# Substitutions in an antibody Fv against an ETS domain-containing protein

Target, the ETS domain-containing protein of Helobdella robusta: GCSGQIQLWQFLLELLSDAGNSNFISWEGDGGEFKLVDPDEVARKWGEKKSKPNMNYDKLSRALRYYYDKNIMAKVQGKRYAYKFDFVGLAQALQPPSTNG

Starting Fv, with heavy (HC) and light (LC) chains each numbered sequentially: VH: EVQLVQSGAEVKKPGESLKISCKGSGYTFTKNWLGWVRQMPGKGLEWMGVIDISRLFTRYSPSFQGQVTISADKSISTAYLQWSSLKASDTAMYYCARQGLIGKPGGLGLVMDVWGKGTTVTVSS VL: QSVLTQPPSASGTPGQRVTISCSGSSSKISKLAVYWYQQLPGTAPKLFIYRNDERASGVPDRFSGSKSGTSASLAISGLRSEDEADYYCAAFELLRFRWVFGTGTKVTVL

Backbone model:
Amino acid sequence: GCSGQIQLWQFLLELLSDAGNSNFISWEGDGGEFKLVDPDEVARKWGEKKSKPNMNYDKLSRALRYYYDKNIMAKVQGKRYAYKFDFVGLAQALQPPSTNG
Amino acid sequence: EVQLVQSGAEVKKPGESLKISCKGSGYTFTKNWLGWVRQMPGKGLEWMGVIDISRLFTRYSPSFQGQVTISADKSISTAYLQWSSLKASDTAMYYCARQGLIGKPGGLGLVMDVWGKGTTVTVSS
Amino acid sequence: QSVLTQPPSASGTPGQRVTISCSGSSSKISKLAVYWYQQLPGTAPKLFIYRNDERASGVPDRFSGSKSGTSASLAISGLRSEDEADYYCAAFELLRFRWVFGTGTKVTVL
């Protein structure tokens, strides 16, 4: 894991855990799908968290593509700004280092 | 009908090994996760861990990491809980539960919606 | 470890309303969906309430769940003798990828 630095996927989960954020990010359906209802606002909040004032959705979305290779999430085909967490990949990313992991 | 059928009661001595089973029927076994819950005599429920049946990926509660092994055999729709060396403190009821994914703000998780009837394990000298 | 704390017991006479609280000590329960399980004597737990306030299939409407701030509640209105059981709240801690059960409440019908 990060040495005290929050990762983007953790930040998104933190936002999604608070229903008060539904104006700009929300879960959709059952199964880990979510939508960036206001992608620019999500990017702005991420920029605030990382002290990166020039953060925008284009940069955020490129960072999200990294997670496809890690099996943490995937882009939902045919839906704008929609993504889906992969729970096995997420569980693996949350697993502490082990002697025989 | 969705059912989880657990293996029968066990009476064991400290130091012995044990593998108990949980067989699922009436649903697609490989599309669900399966969890194990311990209940010590007169005590509450303790989640032990879970296995994703399709990928055979396991995650343990920290209290049980290294203490038990969770596994499954997809070909017979069966999950297992296993000890290499039992202790008296392992005396308990052990439930398996189907865990399905539910997503909502603050509620994303693996819901334990169908439970087996339990397997009583007694470990005594 | 995170703990969900419940009163150890609650009681009422038939027809009364009984309320069971569930509160967290180390996680913000306000950001967690709370589930409730009924365990009748000698039986496996059964899911009664999921996602704070949604009744599972077949659960009578006299059972209701709610959540406010750092506390969740299960209410049983019109208490019946068959409601005598242990009740557990539970929550899934996503960032720790684990379930946590409450300490349990024995409901007695007098």

All structures and outcomes here are computational predictions, judged at the binding interface, rather than measurements.

## LC leucine 95 to tryptophan, LC phenylalanine 97 to alanine

If these CDR-L3 substitutions are made, binding is likely to be far poorer than for the starting design, our initial template. There, LC Leu95 rests on target Leu13, and LC Phe97 covers target Phe87, Ala91 and Leu94. The candidate cannot be placed reliably. Stripping a ring from that hydrophobic patch is a plausible cost, though the added bulk may also matter.

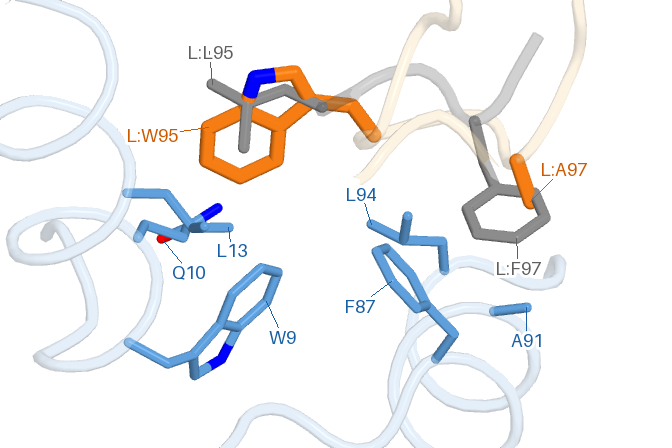
LC leucine 95 to tryptophan and phenylalanine 97 to alanine near target Leu13, Phe87 and Leu94, with old side chains gray, new ones orange and target residues blue. Throughout, dashed lines are the polar contacts of just the one model drawn; the discussion ignores those that don't recur across predictions.

## HC leucine 101 to phenylalanine, HC glycine 106 to tyrosine

Note that this CDR-H3 pair is expected to leave the complex about as strong as before. Position 101 keeps target Gly31 but trades Phe87 for Asp30, while HC Tyr106 finds no lasting partner. As the binder shifts, HC Leu108 exchanges target Phe87 for Ser17. The larger rings seem only to rearrange contacts, and the template stays.

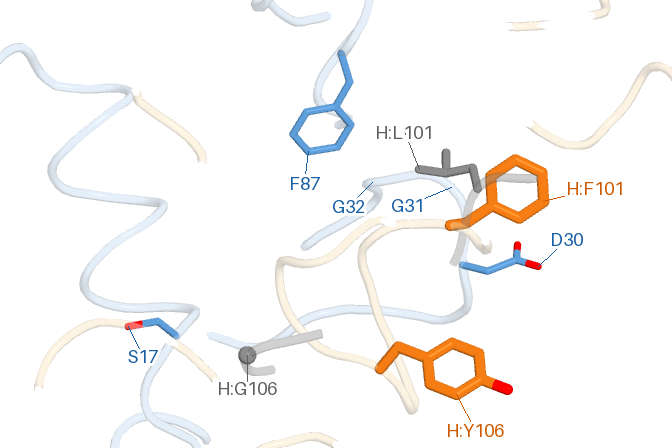
HC leucine 101 to phenylalanine and glycine 106 to tyrosine, with target Ser17, Asp30, Gly31 and Phe87.

## HC leucine 101 to glycine, HC leucine 108 to isoleucine, LC lysine 31 to tryptophan

Benchmarked against the template, this candidate ranks far lower for predicted binding and is dropped. Both CDR-H3 leucines originally lie against target Phe87, and LC Lys31 in CDR-L1 meets target Ser17. No dependable arrangement emerges afterward, so a loss of hydrophobic cover over Phe87 is only an inference.

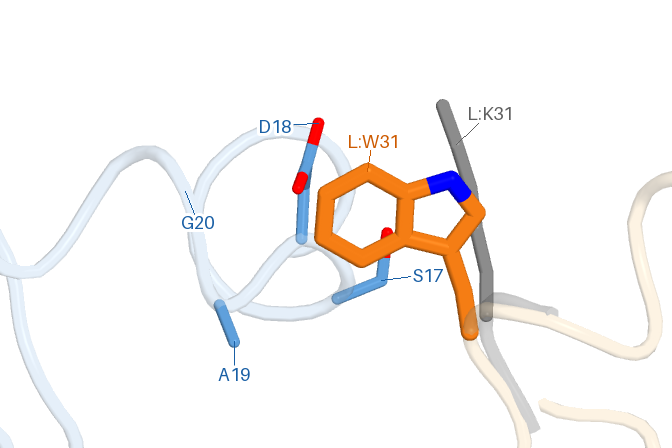
LC lysine 31 to tryptophan, overlaid on the template's pose beside target Ser17 and Asp18.

## HC leucine 101 to isoleucine, HC lysine 104 to glycine

The candidate with these CDR-H3 substitutions gains predicted affinity. HC Ile101 retains the leucine's partners, target Gly31 and Phe87. Where the lysine only grazes target Trp27, HC Gly104 hydrogen-bonds to it through the backbone.

The binder resettles: HC Leu108 adds target Leu13 and Phe85, and LC Leu94 replaces LC Phe97 against target Leu94. Glycine's flexibility may help the loop settle, but neither substitution is tested alone. Both enter the template.

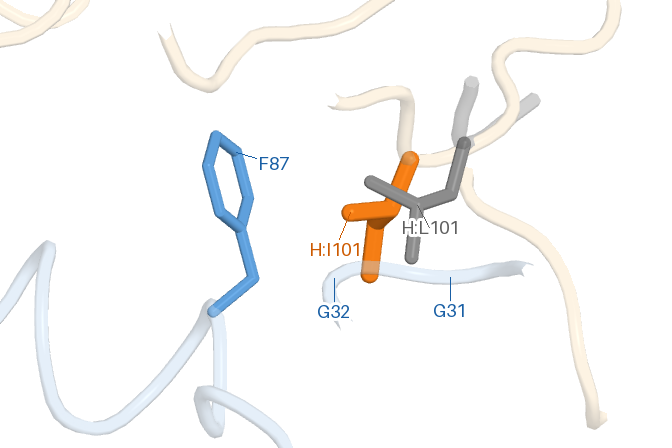
HC leucine 101 to isoleucine, with target Gly31, Gly32 and Phe87.

## HC leucine 108 to isoleucine, HC leucine 110 to phenylalanine

If CDR-H3 takes these substitutions, binding is likely to be poorer. HC Leu108 nestles among target Leu13, Trp27, Phe85 and Phe87, whereas isoleucine merely brushes Trp27. Position 110 still meets target Phe87, but the binder moves and HC Gly104 loses its hydrogen bond. Isoleucine branches closer to the backbone and may fit this hydrophobic cluster less well. Both leucines stay.

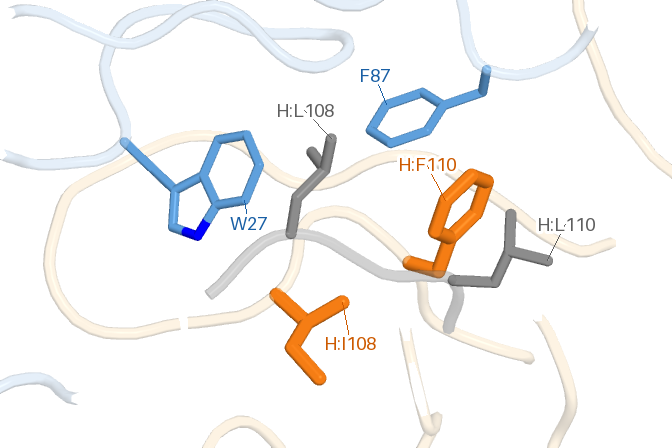
HC leucine 108 to isoleucine and leucine 110 to phenylalanine near target Trp27 and Phe87, with the template overlaid on the new pose.

## HC glycine 106 to aspartate, HC glycine 107 to leucine

This CDR-H3 pair is expected to weaken the complex greatly. Both glycines only skim the target. HC Asp106 holds no stable contact, while HC Leu107 reaches target Trp27, Gly32 and Phe87. However, the binder shifts, taking HC Leu110 and LC Phe92 off target Phe87 and HC Leu108 off target Phe85. New packing apparently displaces more useful packing, and the template is unchanged.

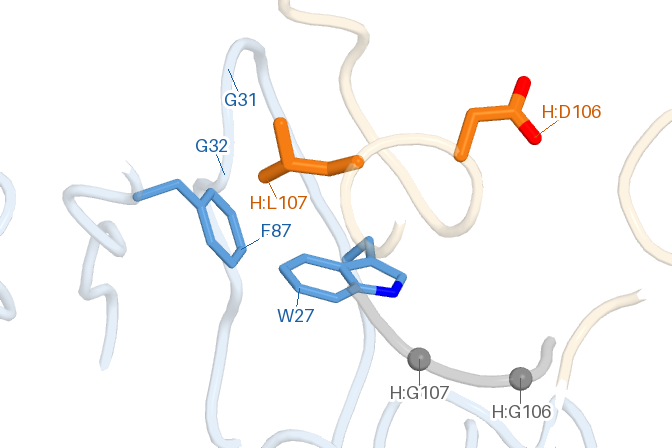
HC glycine 106 to aspartate and glycine 107 to leucine near target Trp27, Gly32 and Phe87, with the template overlaid on the new pose.

## HC glycine 104 to tryptophan, LC arginine 96 to tyrosine

Against the template, this candidate ranks far lower for modelled binding and is set aside. The backbone hydrogen bond from HC Gly104 to target Trp27 gives way to glancing contact with Trp27 and Gly29. In CDR-L3, position 96 loses its faint touch on target Gln95. The binder also moves, parting from target Leu13 at HC Leu108, perhaps because CDR-H3 struggles to accommodate the ring.

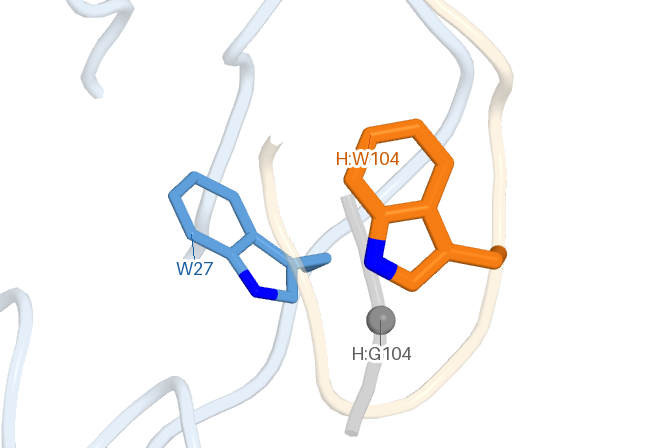
HC glycine 104 to tryptophan near target Trp27, with the template overlaid on the new pose.

## HC phenylalanine 57 to tyrosine, HC glycine 103 to serine

This version of the binder gains computed affinity. In CDR-H2, HC Tyr57 preserves the ring's packing against target Val88, Ala91 and Gln92 and adds a hydrogen bond to Gln95. In CDR-H3, HC Gly103 hardly reaches target Trp27, whereas serine sits against Trp27 and Asp30 and hydrogen-bonds to the backbone of Asp30, Gly31 and Gly32.

HC Ile101 leaves target Gly31, but the added hydroxyls plausibly satisfy polar groups with little extra bulk. Both substitutions are carried forward.

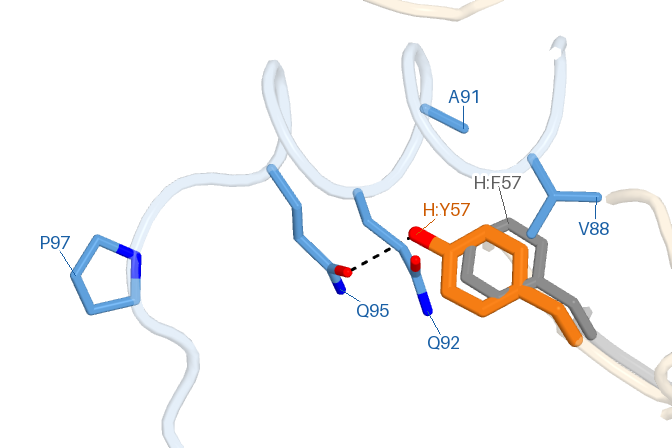
HC phenylalanine 57 to tyrosine, with target Val88, Ala91, Gln92 and Gln95.

## HC arginine 55 to lysine, HC tyrosine 57 to valine, LC phenylalanine 97 to glycine

If all three substitutions are made, binding is likely to be far poorer. In the template, HC Arg55 of CDR-H2 forms a salt bridge with target Asp86, and both rings lie on the target helix around Ala91. The candidate has no trustworthy placement, but shortening these side chains probably removes much of that support. None is kept.

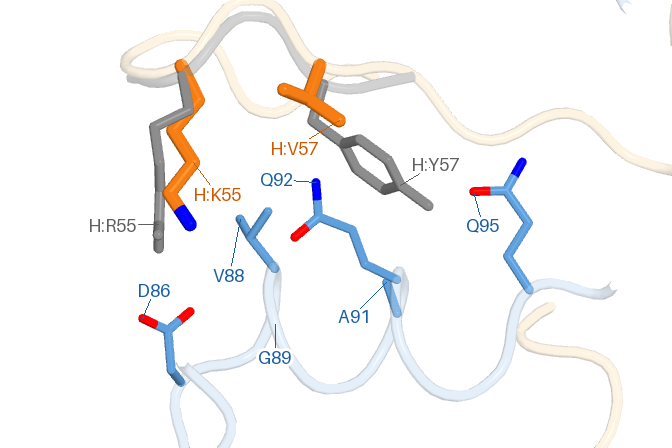
HC arginine 55 to lysine and tyrosine 57 to valine, overlaid on the template's pose near target Asp86, Val88 and Ala91.

## HC arginine 55 to tyrosine, HC leucine 110 to valine

Note that these substitutions are expected to weaken the complex greatly. HC Tyr55 still touches target Val88 but, being neutral, cannot form the salt bridge with Asp86. HC Val110 retains target Phe87, while HC Tyr57 loses its packing with target Ala91 and its bond to Gln95. The missing charge is a likely contributor, though it is not isolated. The template stays.

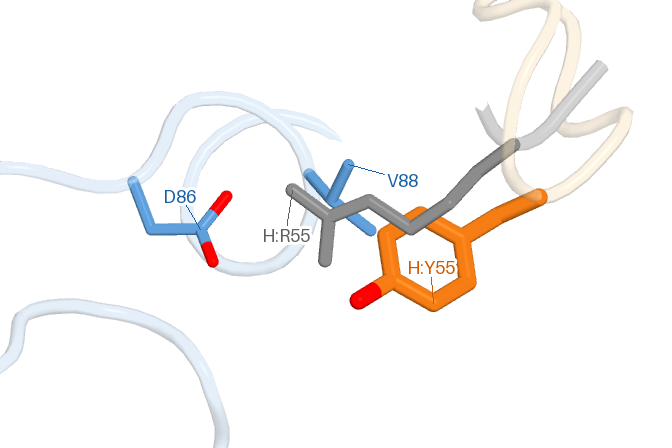
HC arginine 55 to tyrosine, with target Asp86 and Val88.

## HC isoleucine 102 to leucine, HC leucine 110 to phenylalanine, LC phenylalanine 97 to histidine

Benchmarked against the template, this candidate ranks far lower for predicted binding and is dropped. Beforehand, HC Ile102 in CDR-H3 grazes target Asp30, while HC Leu110 and LC Phe97 share target Phe87. The new arrangement is too uncertain to read, although crowding this hydrophobic patch or bringing polar histidine to it could be costly.

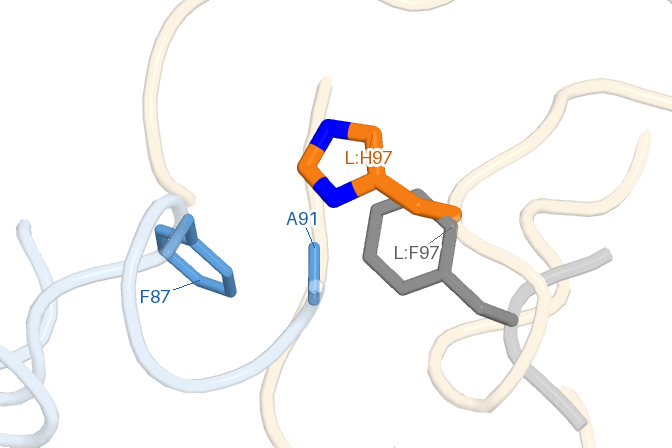
LC phenylalanine 97 to histidine, with target Phe87 and Ala91.

## HC asparagine 32 to tyrosine, HC glycine 100 to arginine, LC leucine 95 to tyrosine

The binder with these substitutions gains predicted affinity. In CDR-H3, HC Arg100 forms a salt bridge with target Asp30, where glycine has no regular partner. LC Leu95 only brushes target Gln10 and Leu94, whereas tyrosine lies against Trp9 and Leu94. HC position 32, in CDR-H1, makes no persistent contact either way. Charge pairing and broader packing may both help, and all three join the template.

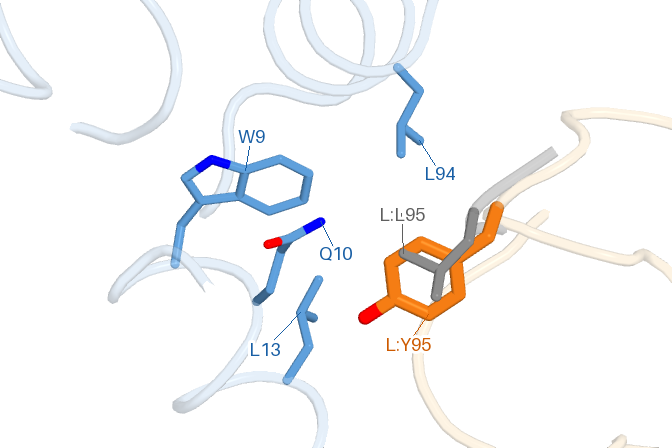
LC leucine 95 to tyrosine, with target Trp9, Gln10, Leu13 and Leu94.

## HC tyrosine 57 to tryptophan, HC glycine 104 to tyrosine

If this pair is introduced, binding is likely to be far poorer. HC Trp57 keeps target Val88 and Gln92 but lacks the template's hydrogen bonds to Gln95 and the Ala91 backbone. Position 104 only skims target Trp27 in both designs, yet neighboring HC Ser103 loses bonds to the backbone of target Asp30 and Gly31. HC Arg59 also releases target Ala91. The extra bulk may disturb these polar networks, and neither substitution is kept.

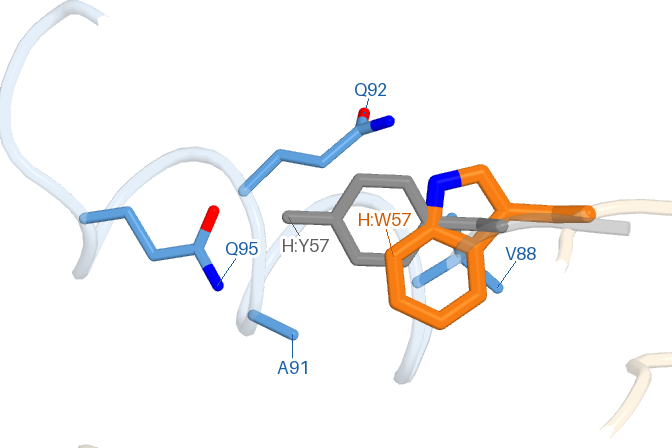
HC tyrosine 57 to tryptophan, with target Val88, Ala91, Gln92 and Gln95.

## HC tryptophan 33 to isoleucine, HC tyrosine 57 to histidine, HC serine 103 to histidine

Together, these substitutions are expected to weaken the complex. In CDR-H1, HC Ile33 holds target Val88 but loses Phe87. HC His57 hydrogen-bonds to target Asp86 instead of Ala91 and Gln95, and HC His103 retains only target Trp27. The shifted binder brings HC Tyr32 to target Asp30 but breaks the HC Arg55 salt bridge. The new contacts apparently fail to compensate, so the template stays.

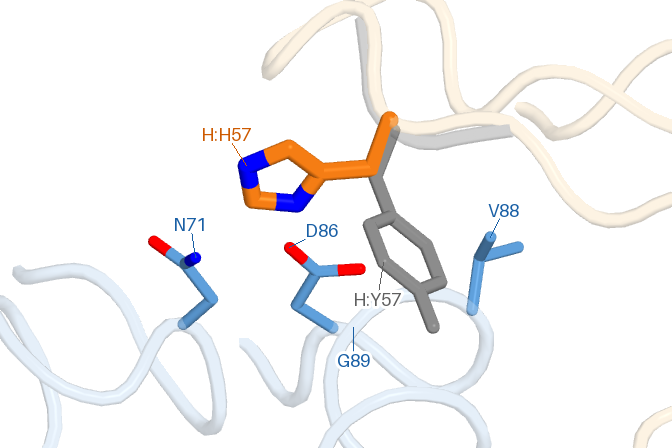
HC tyrosine 57 to histidine near target Asn71, Asp86 and Val88, with the template overlaid on the new pose.

## HC isoleucine 101 to leucine, HC glycine 109 to leucine

Compared with the template, this CDR-H3 candidate ranks far lower for computed binding and is dropped. Position 101 keeps target Phe87, while position 109 loses its slight touch there. Elsewhere, HC Tyr57 lets go of target Ala91. These modest changes do not fully explain so large a decline.

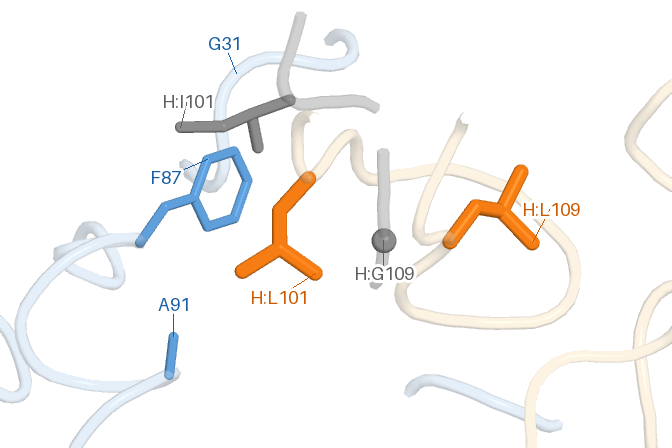
HC isoleucine 101 to leucine and glycine 109 to leucine, with target Gly31, Phe87 and Ala91.

## The resulting design

The best design is the last template, carrying HC Tyr32, Tyr57, Arg100, Ile101, Ser103 and Gly104, plus LC Tyr95. Its predicted binding is far better than the starting design's, and its interface is modelled with confidence.

Final sequence: VH: EVQLVQSGAEVKKPGESLKISCKGSGYTFTKYWLGWVRQMPGKGLEWMGVIDISRLYTRYSPSFQGQVTISADKSISTAYLQWSSLKASDTAMYYCARQRIISGPGGLGLVMDVWGKGTTVTVSS VL: QSVLTQPPSASGTPGQRVTISCSGSSSKISKLAVYWYQQLPGTAPKLFIYRNDERASGVPDRFSGSKSGTSASLAISGLRSEDEADYYCAAFELYRFRWVFGTGTKVTVL

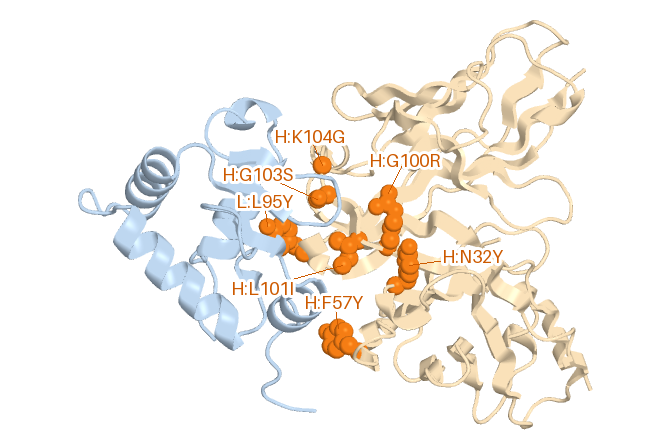
The whole final complex, with the target pale blue, the binder pale orange and side chains that differ from the start as orange spheres.

## What this target wants from a binder

The predictions favor hydrophobic cover around target Phe87, supplied by HC Trp33, Ile101, Leu108 and Leu110 and LC Phe92, Leu94 and Phe97. LC Tyr95 extends the packing to target Trp9.

Around that core, they favor matched polar groups: HC Arg55 and Arg100 opposite target Asp86 and Asp30, HC Tyr57 and Arg59 hydrogen-bonding near target Ala91, and small HC Ser103 against the target loop from Asp30 to Gly32.

They disfavor bulky replacements for HC Gly104, Gly107 and Gly109, smaller or more polar replacements for LC Phe97, and the loss of HC Arg55, Tyr57 or Leu108. Because every candidate combines substitutions, these single-position preferences remain inferences.